# Designing a nanobody against Brachybacterium CpaE

The starting design is a 116-residue nanobody directed at the pilus assembly protein CpaE.

Target: MIDIDVARRLRDAGLTWEPSDGDLFAVDTELLRDDAFMLSSMVIERGLGRHGERIFKFNGTTEWALDSIEQHEAIWIPREEQLREALGPAFRSLELREDGHHTVRFRAGPDGAQQEVSAPSAEDAYAGALLVALTAA

Starting nanobody: QVQLQESGGGLVQPGGSLRLSCAASGDTSGYSALGWYRQSPGKQRELVATIITGIGIYHVYSVKGRFTISRENAKNAWYLQMNSLKPEDTGVYYCHAFKSPDDHSWGQGTQVTVSS

The two are predicted to dock like this:
């Protein structure tokens, strides 16, 4: 997953979030700033049945949150595929180079010229490309 | 908002080199992008290179292999090293510091002229 500080910079640059189950987020407070959470409607645990069989236990309710946060206090941490989707029609290619770096090619800026971002991972390359696209718009 | 001052522009022959500097009036550690744009006569301003903070220093370039961007945090400065300059690189070069759509700054520009 991308660094939470990178996710915050994407939000600040104008990336919008439509929350969905399975999405990762951080809480924008100093006590929780380094922790990632997953949005979920159900808790599923491994367990043993009455006769020792392996089961998945469906706890159809989670304990209600003792504290709640407003959605604007959460920082979306997009997954790789969500970062790629956010680039949308601006995206051109992803290349794994011989040096092990990933290069994302995309169009950005007032002239729509081709740009590229290289990073050690595809995830970080997409995040960098998206940040460039948002800051150059 | 920080104030930005470019330096290092001038007249150079094709194949030559220049190093542009951008100095900021204050701390730039909270900024997401520190970059360089250029505007050639009769054209729109275009992105040349930028450093994306928080992921590491990334080069975004519209000029393949010839320009390199770098940063010196202790001086609140970043630089554009321009090599193998061509007449097409002629224009006004602007540095840009971006934190959010409502908190970003431009320098006043420095002229780069590549002519024989």
């Amino acid at each position: 997953m991308i660094d939470i500080d990178v996710a915050r910079r994407l939000r600040d640059a104008g990336l919008t979030w439509e929350p969905s189950d399975g999405d990762l987020f951080a809480v924008d407070t100093e006590l929780l700033r380094d922790d990632a959470f997953m949005l979920s409607s159900m808790v599923i645990e491994r367990g043993l049945g009455r006769h020792g069989e392996r089961i998945f236990k469906f706890n159809g309710t989670t304990e209600w949150a003792l504290d709640s946060i407003e959605q604007h206090e959460a920082i979306w941490i997009p997954r790789e595929e969500q970062l790629r989707e956010a680039l949308g029609p601006a995206f051109r290619s992803l290349e794994l180079r011989e040096d092990g770096h990933h290069t994302v090619r995309f169009r950005a800026g007032p002239d729509g010229a081709q740009q590229e971002v290289s990073a050690p991972s595809a995830e970080d390359a997409y995040a960098g490309a998206l940040l460039v696209a948002l800051t150059a718009a | 908002q920080v104030q930005l001052q470019e330096s290092g522009g001038g007249l150079v022959q094709p194949g030559g080199s220049l190093r542009l500097s951008c100095a900021a009036s204050g701390d730039t550690s909270g900024y997401s992008a520190l970059g360089w744009y250029r505007q050639s006569p009769g054209k729109q301003r275009e992105l040349v290179a930028t450093i994306i903070t928080g992921i590491g220093i990334y080069h975004v370039y519209s000029v393949k292999g010839r320009f390199t961007i770098s940063r010196e945090n202790a001086k609140n400065a970043w630089y554009l090293q321009m090599n193998s300059l061509k007449p097409e690189d002629t224009g006004v070069y602007y540095c840009h510091a971006f934190k959010s759509p409502d908190d970003h700054s431009w320098g006043q520009g420095t002229q780069v002229t590549v002519s024989s």

Numbering is sequential along each chain and follows no antibody scheme. All structures and binding effects here are computed and have not been tested experimentally.

In the starting model, the binder's CDR2 covers a largely nonpolar patch: I52 rests on target L131 and V132, I55 on V6 and A127, and Y58 on strand residue V117. From CDR3, F98 lies against the target's helical A13 and T135, while binder Y31 and T53 hydrogen-bond to target R9.

Each variant mutates the best nanobody so far, called the reference.

## Y31Q/S100K

Is Y31Q/S100K worth pursuing for binding?

Prediction: No, it binds far worse, and no reliable pose emerges. In the reference, Y31 in CDR1 makes a backbone hydrogen bond to target R9, and S100 in CDR3 grazes target D12. Lysine might seem to suit that aspartate, but neither mutation can be judged separately.

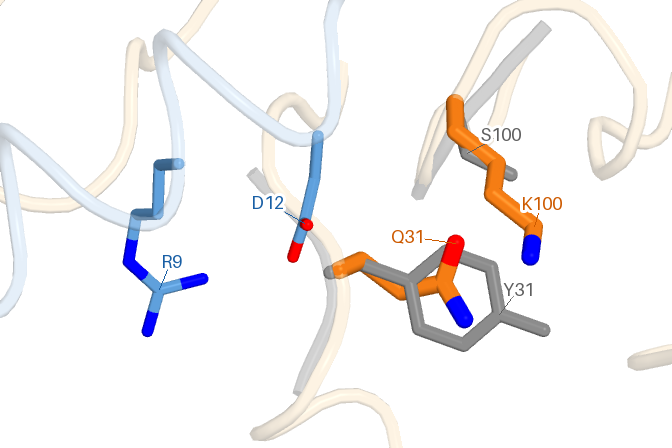
Y31Q/S100K laid onto the earlier pose near target R9 and D12, with old side chains gray, new ones orange and target residues blue. Dashes in these pictures mark polar contacts in a single prediction; a bond that most other predictions lack is treated as absent in the text.

## S32A/H104Q

If S32A/H104Q were the only difference from the reference, would binding remain the same?

Prediction: No, it would increase. CDR1 position 32 only brushes target R9 before and after, while CDR3 position 104, previously without a steady partner, just reaches target A137. Framework Y37 and R45 also engage A137, so the benefit may be indirect. This variant becomes the reference.

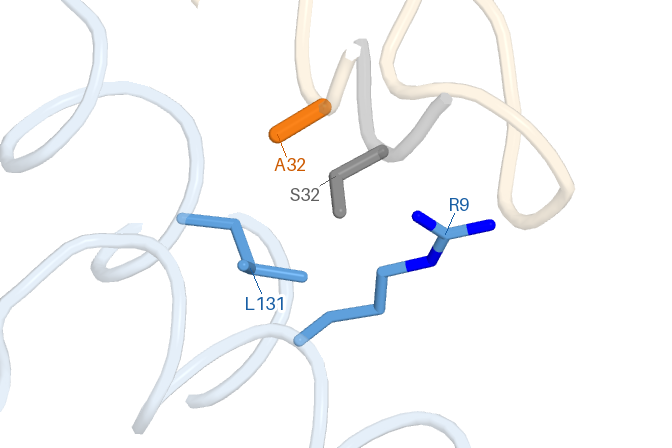
S32A beside target R9 and L131.

## Y58M/F98Y

Which way does affinity move with Y58M/F98Y?

Prediction: Upward. Flexible M58 keeps the tyrosine's contacts with target V117 and V132 and adds F106 and Q115. Y98 retains target T135 but loses A13, and binder I52 gains target V117 and G128. A closer CDR2 fit may help, though the credit cannot be divided. Both mutations carry forward.

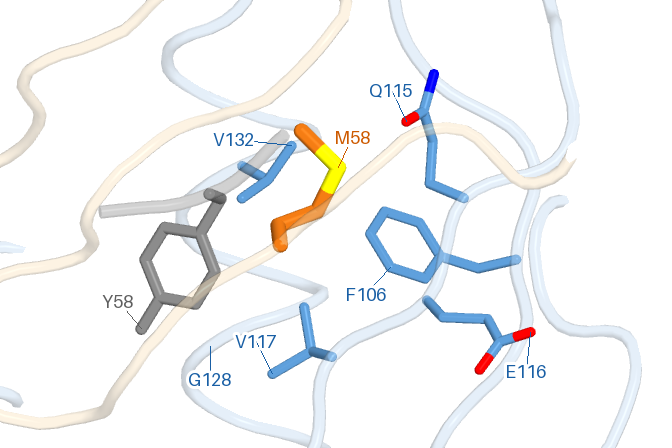
Y58M among target F106, Q115, E116, V117, G128 and V132.

## I55F/Y98L

Does I55F/Y98L merit pursuing?

Prediction: No, binding is much weaker, with no dependable pose. Reference I55 fits against target V6, D124 and G128, where phenylalanine may be too bulky. Leucine also removes the aromatic ring that meets target T135. Either could be responsible.

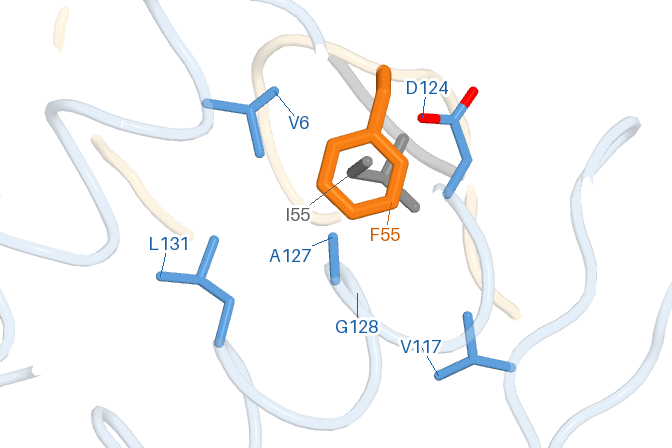
I55F laid onto the earlier pose near target V6, D124, A127 and G128.

## P101K

Would binding stay the same with P101K alone?

Prediction: No, it would fall sharply. P101 in CDR3 lightly touches target D12, but lysine finds no lasting partner despite its opposite charge. Binder Y37 and R45 lose their hydrogen bonds to the backbone of target A137. Proline's rigidity may help shape the loop.

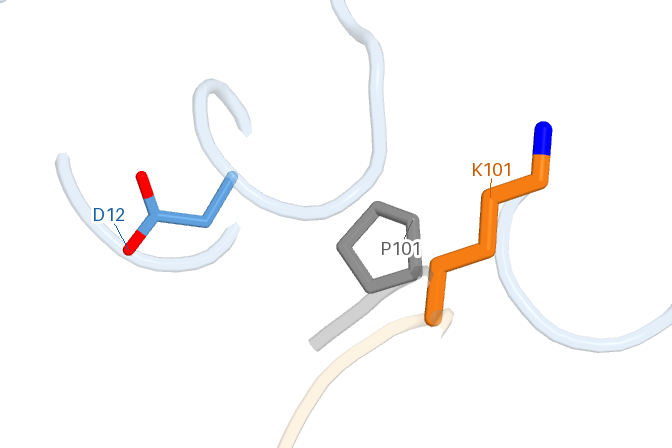
P101K beside target D12.

## I52F/G54Y

Where does I52F/G54Y take affinity?

Prediction: Steeply downward, and the pose is uncertain. Reference I52 nestles among target V117, G128, L131 and V132, while G54 skims target V6 and R9. Adding rings at both positions plausibly overcrowds CDR2.

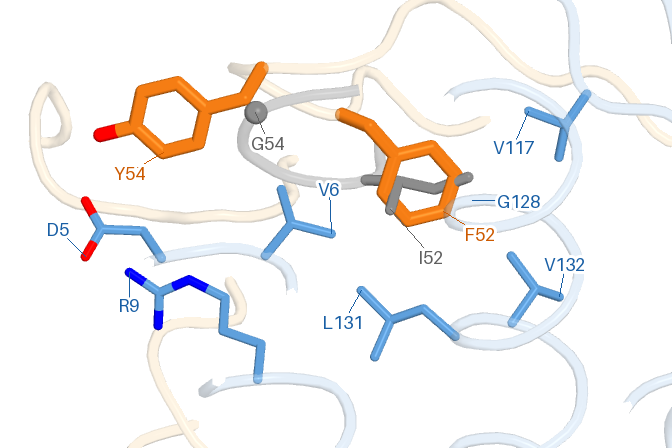
I52F/G54Y near target V6, R9, V117, G128, L131 and V132.

## I55S/Y98F

Is I55S/Y98F a promising route to tighter binding?

Prediction: No, it binds far worse. The pose shifts, and small, polar S55 only grazes target D3, D5 and V6, giving up the isoleucine's hold on D124 and G128. F98 keeps target T135 and regains A13. Serine is the likelier culprit, since earlier designs accommodate F98, but it is not tested alone.

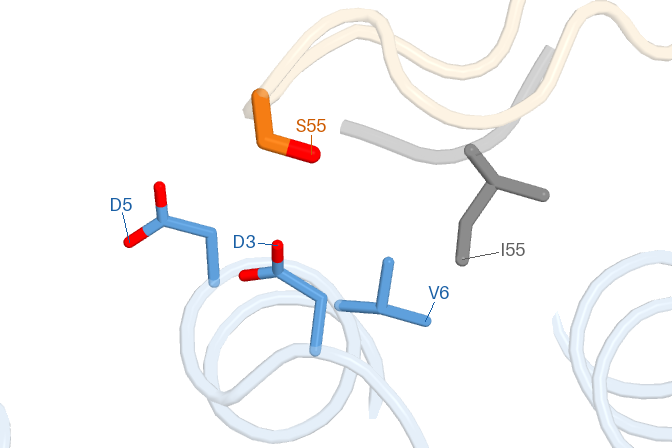
I55S near target D3, D5 and V6, with the old binder laid onto the new pose.

## Y98R

Would Y98R on its own leave binding unchanged?

Prediction: No, it would decrease greatly, leaving no trustworthy pose. Tyrosine lays its ring against target T135. A long, charged arginine probably suits that small, uncharged surface poorly, even with target D12 nearby.

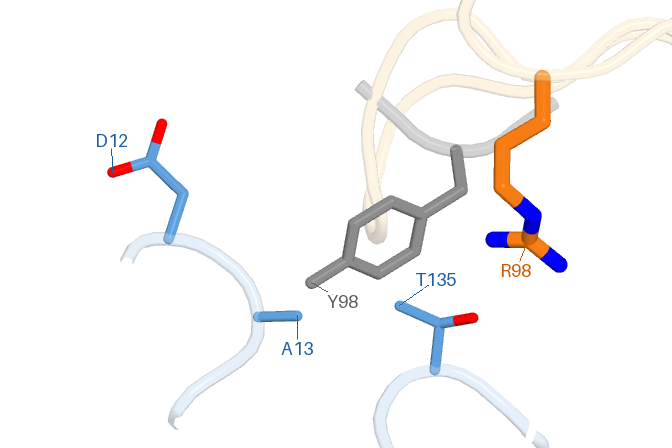
Y98R near target D12, A13 and T135.

## I55V/H59K

In which direction does I55V/H59K move affinity?

Prediction: Downward. The shorter V55 keeps target V6 and G128 but loses D124. K59 preserves the histidine's backbone hydrogen bond to target E116. Binder I52 and M58 also lose contact with target V117 and F106, respectively. This suggests looser packing, though either mutation could cause it.

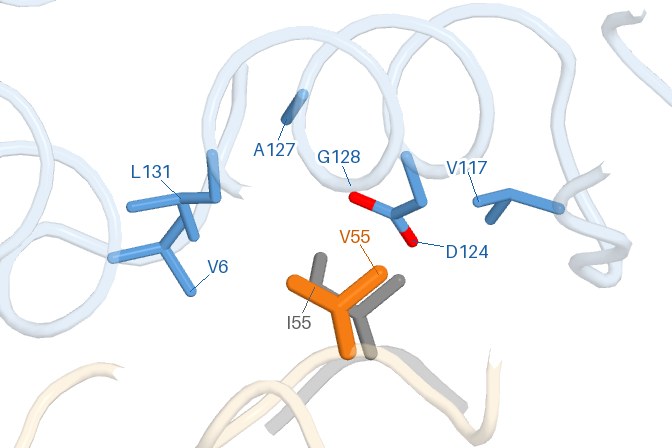
I55V among target V6, D124, A127 and G128.

## I52Y/I57L

Is I52Y/I57L worth taking further?

Prediction: No, it binds much more weakly, in a different pose. Y52 has no stable contact, abandoning the isoleucine's site around target L131 and V132. Position 57, formerly skimming target E116 to S118, now sits against V117 and G128. As with I52F/G54Y, a ring at 52 may not fit, but a second mutation clouds the comparison.

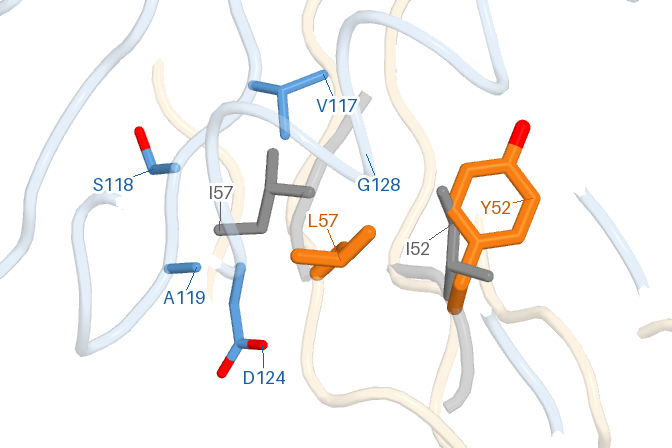
I52Y/I57L near target V117, S118, D124 and G128, with the old binder laid onto the new pose.

## I57T/M58I

Would binding hold steady with I57T/M58I?

Prediction: No, it would drop substantially, and the model settles on no clear pose. Reference I57 lightly touches the target strand around V117, while M58 reaches target F106, Q115, V117 and V132. Threonine adds polarity and isoleucine branches close to the backbone; either might disturb this stretch of CDR2.

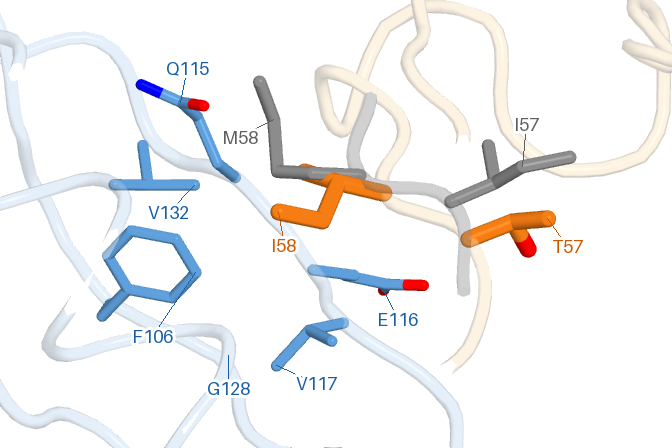
I57T/M58I near target F106, Q115, E116, V117 and V132.

## M58N

Which way does M58N shift affinity?

Prediction: Upward. Of the methionine's partners, asparagine keeps only target V117, and binder H59 and V60 lose hydrogen bonds to the target strand. Elsewhere, binder A33 gains target T135, T50 gains V132, and Q44 hydrogen-bonds to the backbone of P110. A smaller residue may let the nanobody settle better overall. This variant is the new reference.

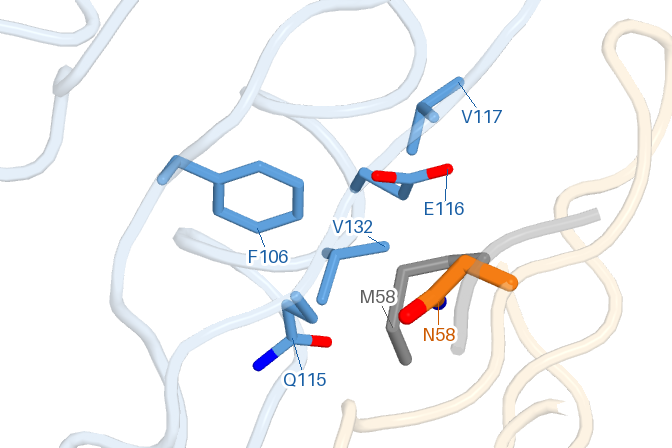
M58N near target F106, Q115, E116, V117 and V132.

## N58G

Is N58G worth pursuing?

Prediction: Not for binding, which is about unchanged. Glycine only brushes target E116 and V117. Binder I57 and H59 gain backbone hydrogen bonds to the target strand, while Y37 and Q44 lose their bonds to target A137 and P110. The asparagine side chain appears dispensable, but the reference keeps N58.

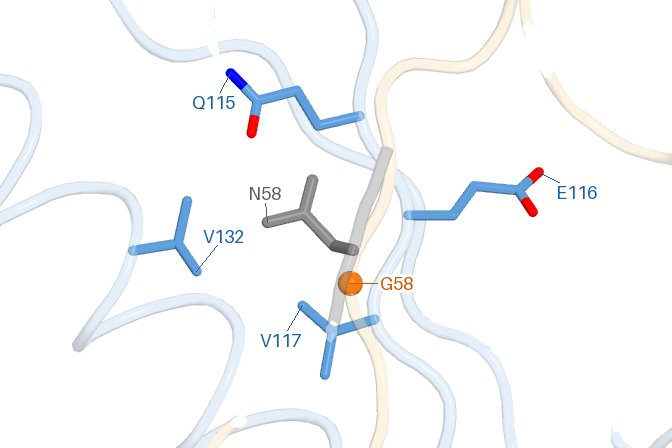
N58G beside target Q115, E116, V117 and V132.

## I55L

If I55L were the only change, would binding be the same?

Prediction: No, it would decrease. Leucine keeps target V6 and D124 but trades G128 for A127. Binder I52 loses target V117, and A32 loses R9. Because leucine and isoleucine are isomers, shape appears to matter here beyond size and hydrophobicity.

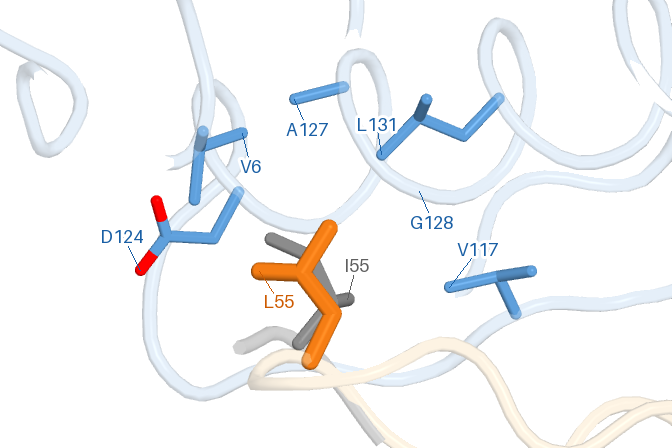
I55L among target V6, D124, A127 and G128.

## Y98N

How does affinity respond to Y98N?

Prediction: It moves downward. In this reference Y98 covers target A13 and T135, whereas asparagine holds no steady contact. Binder A33 also loses T135, and new backbone hydrogen bonds elsewhere do not compensate. Together with Y98R, this suggests the site favors an aromatic ring.

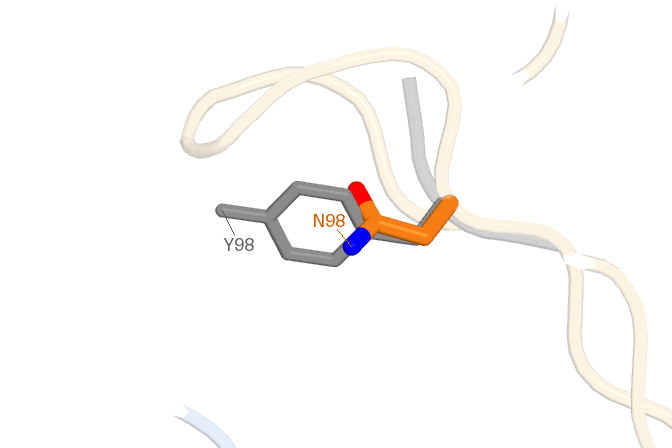
Y98N with the old binder laid onto the new pose, and no target residue close enough to draw.

## What the target wants

The best design carries S32A/Y58N/F98Y/H104Q. It is predicted to bind far better than the start, with a confidently modeled interface.

Final nanobody: QVQLQESGGGLVQPGGSLRLSCAASGDTSGYAALGWYRQSPGKQRELVATIITGIGINHVYSVKGRFTISRENAKNAWYLQMNSLKPEDTGVYYCHAYKSPDDQSWGQGTQVTVSS

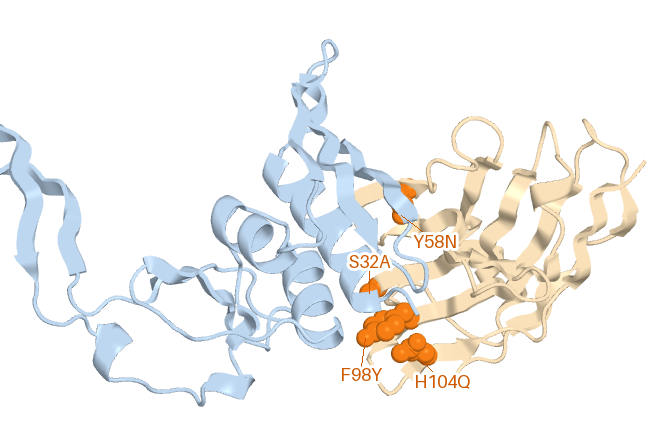
The final complex, with the target pale blue, the binder pale orange and side chains that differ from the start as orange spheres.

The predictions favor a CDR2 built around isoleucines: I52 against target V117, G128, L131 and V132, and I55 against V6, D124 and G128. Position 58 does well with a small residue, either asparagine or glycine. In CDR3, they favor an aromatic ring at 98 over target A13 and T135, with proline kept at 101.

Binder A32 and T53 meet target R9. The framework adds hydrogen bonds from Y37 and R45 to target A137, from Q44 to P110 and from Y61 to R105 and E116, plus a salt bridge from K64 to E116. Of these residues only position 32 is varied, and never alone.

The predictions argue against leucine at 55, arginine or asparagine at 98, and lysine at 101. Aromatic residues at 52 and the other replacements at 55 also look unfavorable, although that evidence comes from paired mutations.